# Minibinder variants against Vibrio TusB

The target was the sulfurtransferase complex subunit TusB from Vibrio.

Target sequence: MLHIVKSVDKLKLALAYSQQKDHILLVEDAVYVCLPNHELFNQISTVEHVSVLKTDLDSRGLQQLASSTLDQVDFDGFVKLTVLNDKSVTW

Starting binder sequence: NNNSGEPLISKEEFLEAVEYFLREFLKNPLERQKELAREALREARRANIGPKTKKAFMIAFIVLIETDDPAYIRGAFRVAQKLFRELKAQ

Structure prediction before any mutation:
């Protein structure tokens, strides 16, 4: 299952609902958790399948500040993730 | 179940619809762009093409319908262009 998370305040709930095989995609303001100093960074860094939309990092000026340990995807990658997962939920 | 009675369009008809969409989209203001994307989405739902390719087109058009963010519009439009080129080359 793919979890599309649009905000930081929904991330804890999305993580609690997700299973280990599920994929988390961080979009919009949720991309701020990719900053190493963010309070939820350590929690998101333990997730096996997590990606961040590069478009949203760039539009917020975060490309140089975001942790390189998290997989960055473009819109092509976003579409591929949605196609590979039969089900998706938006938070 | 394969013969649902729905009016399908051929791959070639769909490619013509997408080519028109790609040509007209950037010439138009946001409101008309959304109408073009809704039309393209209707064509994609009825296209006689592979289910994964169909889903990819539908996602790109849905993003174009739902967003006002210029960066998302550019990203989703580029995906539609890439999918068009890939489908045409098959």
């Amino acid at each position: 299952m793919l979890h599309i998370v649009k905000s930081v305040d929904k991330l804890k709930l999305a993580l609690a609902y997700s299973q280990q095989k599920d994929h988390i995609l961080l979009v919009e303001d949720a991309v701020y958790v990719c900053l190493p100093n963010h309070e939820l960074f350590n929690q998101i860094s333990t997730v096996e399948h997590v990606s961040v939309l590069k478009t949203d990092l760039d539009s917020r000026g975060l490309q140089q500040l975001a942790s390189s340990t998290l997989d960055q995807v473009d819109f092509d990658g976003f579409v591929k993730l949605t196609v590979l997962n039969d089900k998706s939920v938006t938070w | 179940n394969n013969n649902s009675g729905e009016p399908l369009i051929s791959k070639e008809e769909f490619l013509e619809a997408v080519e028109y969409f790609l040509r007209e989209f950037l010439k138009n203001p946001l409101e008309r762009q959304k109408e073009l994307a809704r039309e393209a989405l209707r064509e994609a739902r009825r296209a006689n093409i592979g289910p994964k390719t169909k889903k990819a087109f539908m996602i790109a058009f849905i993003v174009l319908i739902e967003t006002d963010d210029p960066a998302y519009i550019r990203g989703a439009f580029r995906v539609a262009q890439k999918l068009f080129r890939e489908l045409k080359a098959q």

All structures were computer models, and each effect on binding was predicted from them rather than measured.

1. A76T came out behind the starting design in the prediction. In binder helix 4, alanine and threonine alike only grazed target F75, while binder V63 lost its contact with F75 and binder Y72 its contact with target T55. The branched side chain may have disturbed the surrounding fit. The starting design remained the current lead.

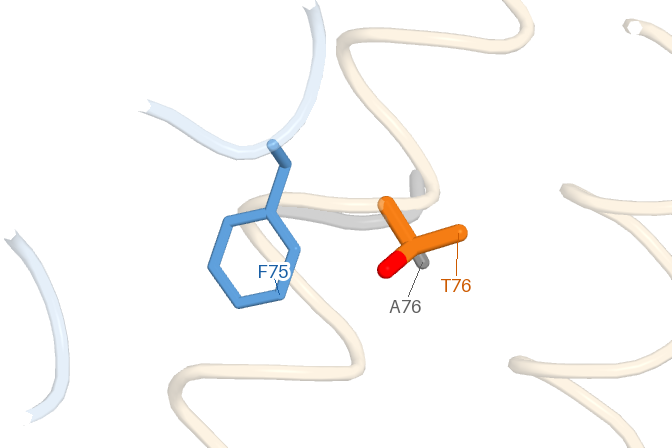
A76T beside target F75, with the old side chain in gray, the new one in orange and target residues in blue. Throughout, dashed lines are the polar contacts of just the one model drawn; some don't hold up in repeat predictions, and the text doesn't count them.

2. G75M was expected to reduce affinity sharply. The helix 4 glycine lay just within reach of target F75, and with methionine the binder could not be placed reliably. There may have been too little room for a long side chain.

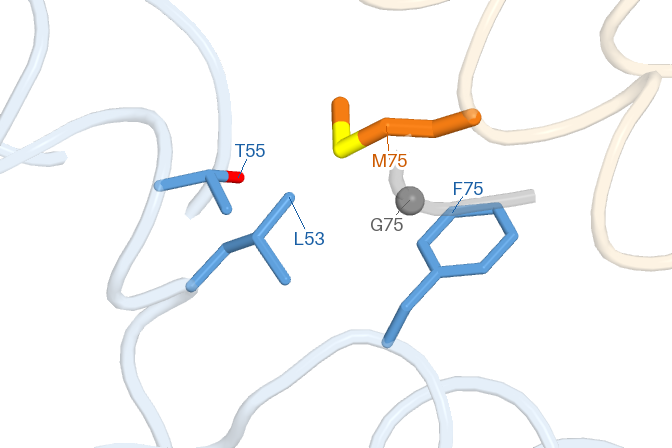
G75M with target L53, T55 and F75.

3. K55R fell behind in the prediction. The helix 3 lysine had hydrogen-bonded to the backbone of target T82 and N85 and rested against T82 and V83. Arginine kept the positive charge but gave no dependable model of the complex, suggesting that side-chain shape mattered too.

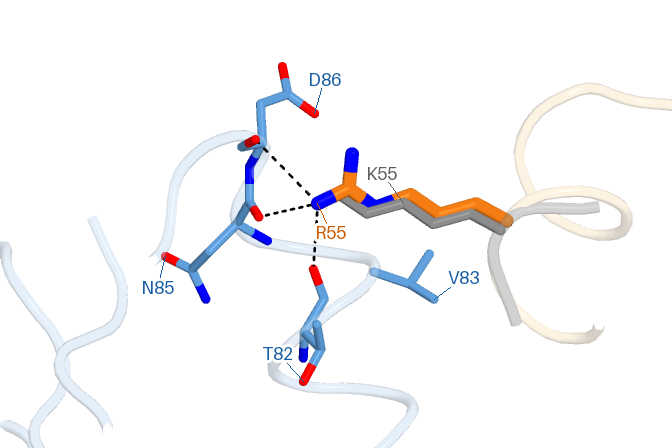
K55R with target T82, V83, N85 and D86.

4. Y72W was expected to enhance affinity and became the current lead. The helix 4 tyrosine had contacted target L53, T55, D56 and F75 and hydrogen-bonded to D56. Tryptophan kept that bond and exchanged T55 for target V27 and F78. Its larger ring probably covered more hydrophobic surface while still offering a donor to the aspartate.

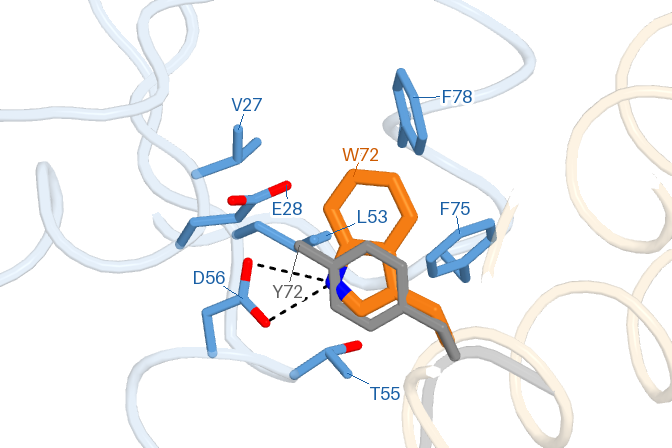
Y72W among target V27, L53, T55, D56, F75 and F78.

5. K55I came out far behind the current lead in the prediction. Lysine had bonded to the backbone of target T82 and touched V83, whereas the variant's placement was uncertain. An isoleucine side chain cannot donate a hydrogen bond, which may explain the loss.

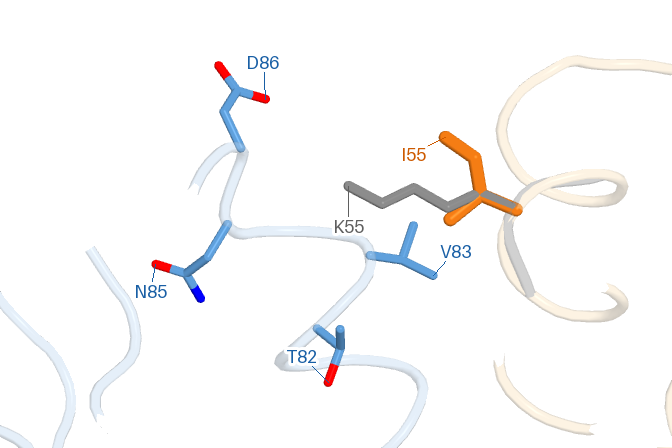
K55I laid onto the earlier design's pose, near target T82, V83, N85 and D86.

6. With G75Y, a large drop in affinity was expected. Glycine's glancing contact with target F75 gave way to a complex that could not be modelled with confidence. As with methionine, crowding was a plausible cause.

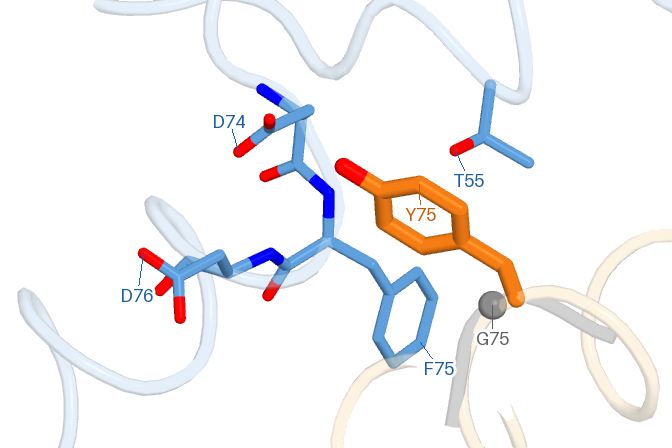
G75Y laid onto the earlier design's pose, near target T55, D74, F75 and D76.

7. I59T came out ahead in the prediction and joined Y72W in the current lead. In helix 3, threonine preserved isoleucine's contacts with target V79 and T82 and added a hydrogen bond to T82. Binder K55 also settled against T82, while binder V63 lost touch with target F75. A side chain with both a methyl and a hydroxyl seemed to suit this partly polar patch.

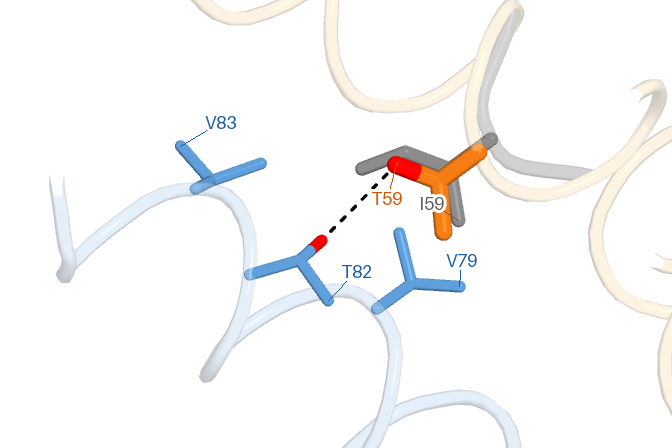
I59T with target V79, T82 and V83.

8. K55R+K82I was expected to reduce affinity greatly. It replaced the lysine bonded to the backbone of target T82 and N85 as well as the helix 4 lysine that formed a salt bridge with target D76. No reliable binding mode emerged, and the loss could not be divided between the two mutations.

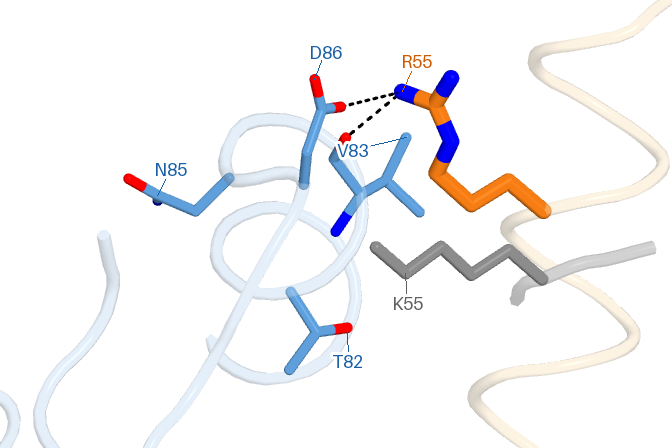
K55R from the double variant, with target T82, V83, N85 and D86.

9. W72Y+G75D moved ahead in the prediction, so the current lead now carried I59T+G75D. The restored tyrosine gave up target V27 and F78, regained T55 and kept the bond to D56. Aspartate hydrogen-bonded to target T55 and lay against F75, which glycine had only brushed, and binder V63 also regained F75. A short polar residue may have fitted where bulky ones had not, but neither mutation was tested alone on this background.

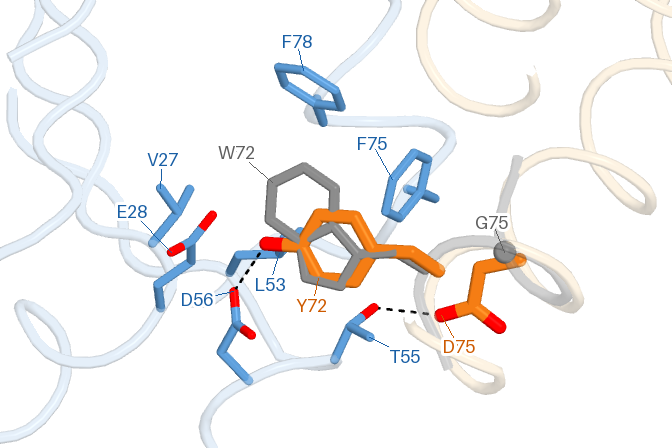
W72Y+G75D among target V27, L53, T55, D56, F75 and F78.

10. Y72F dropped far behind in the prediction, with no trustworthy placement on the target. Phenylalanine retained the ring that had met target L53, T55, D56 and F75 but lacked the hydroxyl. The hydrogen bond to D56 therefore appeared important.

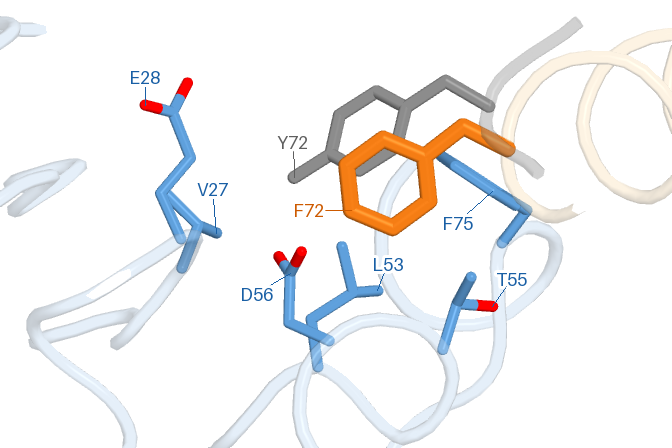
Y72F with target L53, T55, D56 and F75.

11. K55M was expected to reduce affinity markedly, and its bound position was unresolved. Methionine could in principle mimic lysine's packing against target T82 and V83, but not its bonds to the backbone of T82 and N85. Together with arginine and isoleucine, it pointed to a need for an amine on a slender chain.

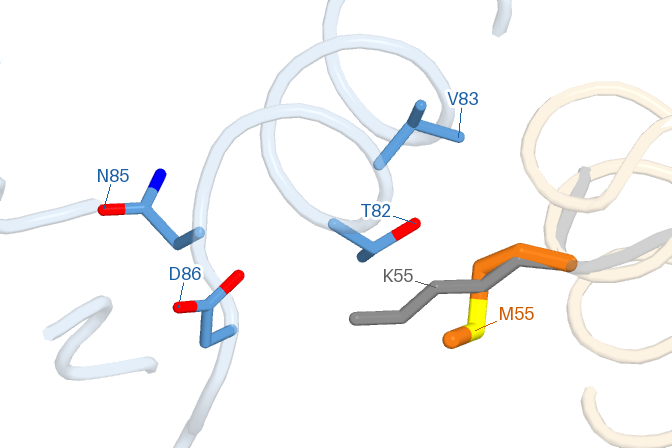
K55M laid onto the earlier design's pose, near target T82, V83, N85 and D86.

12. The prediction put K82L far behind the current lead. Lysine had lain against target D76 and paired with its charge, while leucine yielded no convincing complex. Loss of the salt bridge was the likely reason.

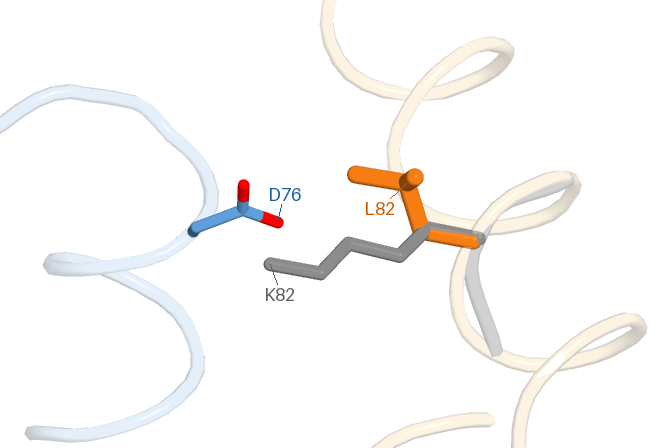
K82L laid onto the earlier design's pose, beside target D76.

13. Y72R was expected to reduce affinity steeply. Arginine formed a salt bridge with target D56 and still touched F75, but lost tyrosine's packing against L53, T55 and D56. The bond from binder D75 to target T55 disappeared, as did the contact between binder V79 and target V79. Binder D69 no longer sat near the like charge of target D56, yet the better electrostatics apparently could not make up for the ring.

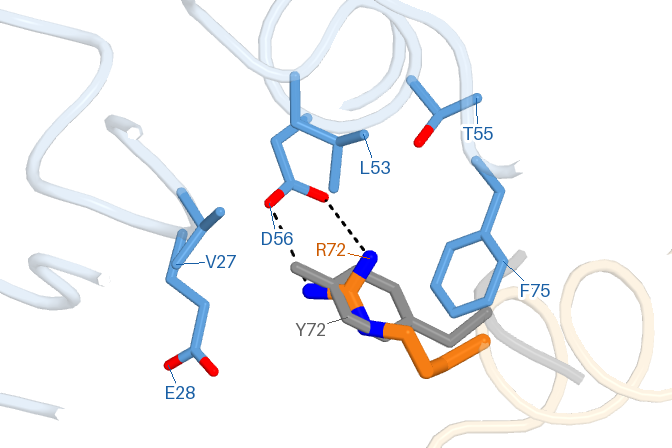
Y72R with target L53, T55, D56 and F75.

14. A71Q came out far behind in the prediction. The helix 4 alanine had only skimmed target T55 and S59, and glutamine made fuller contact with T55. These contacts did not explain the loss.

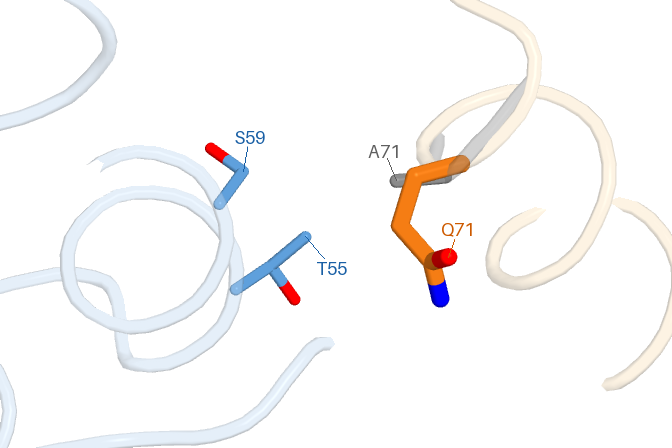
A71Q with target T55 and S59.

15. For K52L+A76L, the expected reduction in affinity was large. In the current lead, K52 in helix 3 rested on target V83 and A76 on target F75, but the variant could not be positioned with confidence. Leucine may have been too big for position 76, although neither mutation was isolated.

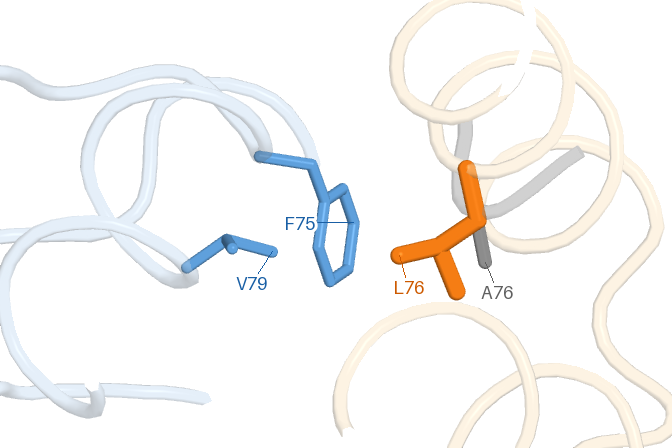
A76L with target F75 and V79.

16. K52W+Y72H came out behind in the prediction. Tryptophan touched target V83 as lysine had. Histidine kept the hydrogen bond to target D56 and the packing against D56 and F75, but no longer reached L53 or T55, and binder V79 parted from target V79. The smaller ring may have filled the site less well, though K52W could also have contributed.

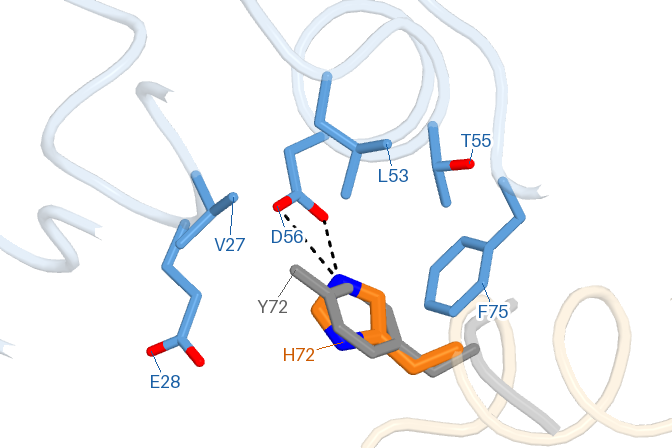
Y72H with target L53, T55, D56 and F75.

17. Y72N was expected to reduce affinity substantially. Asparagine hydrogen-bonded to target T55 and D56, but kept only F75 of tyrosine's packing partners. Binder E66 gained a salt bridge to target K6, and binder D69 a hydrogen bond to target S59. Meanwhile, binder K55 lost target V83, binder D75 its bond to target T55, and binder V79 its contact with target V79. The new polar contacts seemed a poor trade for aromatic packing.

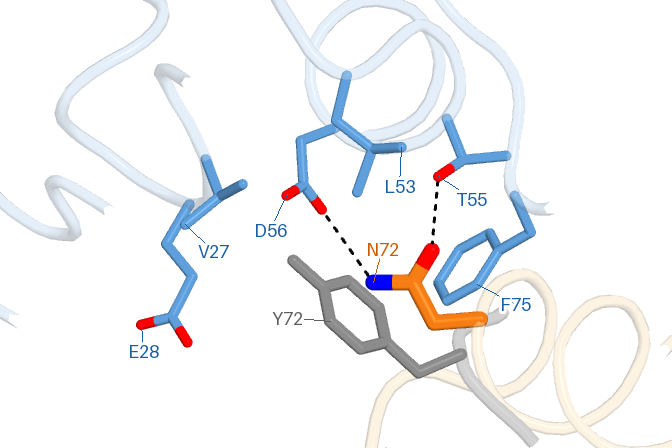
Y72N with target L53, T55, D56 and F75.

The best design was variant 9, which differed from the start by I59T+G75D. It came out far ahead of the starting design in the prediction, with a confidently modelled interface.

Final binder sequence: NNNSGEPLISKEEFLEAVEYFLREFLKNPLERQKELAREALREARRANIGPKTKKAFMTAFIVLIETDDPAYIRDAFRVAQKLFRELKAQ

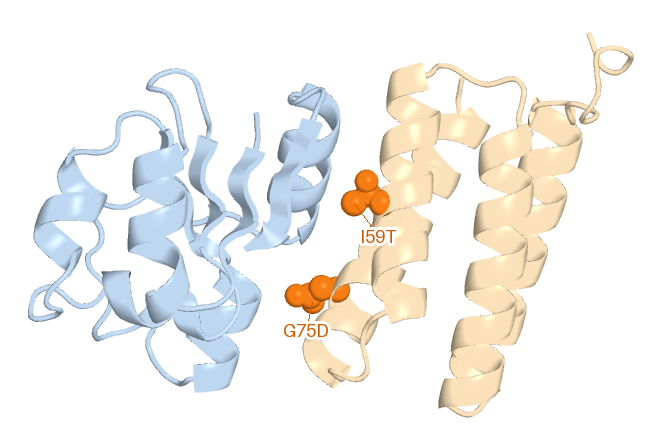
The final complex, with the target in pale blue, the binder in pale orange and the side chains changed from the start as orange spheres.

The predictions favored a binder whose helices 3 and 4 covered target F75, V79 and V83 and surrounded that packing with specific polar bonds. Binder position 72 did best with a large aromatic residue able to donate a hydrogen bond to target D56, either tyrosine or tryptophan. Lysine was preferred at binder position 55, for the backbone of target T82 and N85, and at position 82, for the charge of target D76. Short polar residues completed the best design, with binder T59 bonded to target T82 and binder D75, tested only alongside Y72, bonded to target T55.

The changes to avoid in the binder, according to the predictions, were replacing either of those lysines, removing the ring or the donor at position 72, placing a bulky residue at 75, and enlarging the alanines at 71 and 76.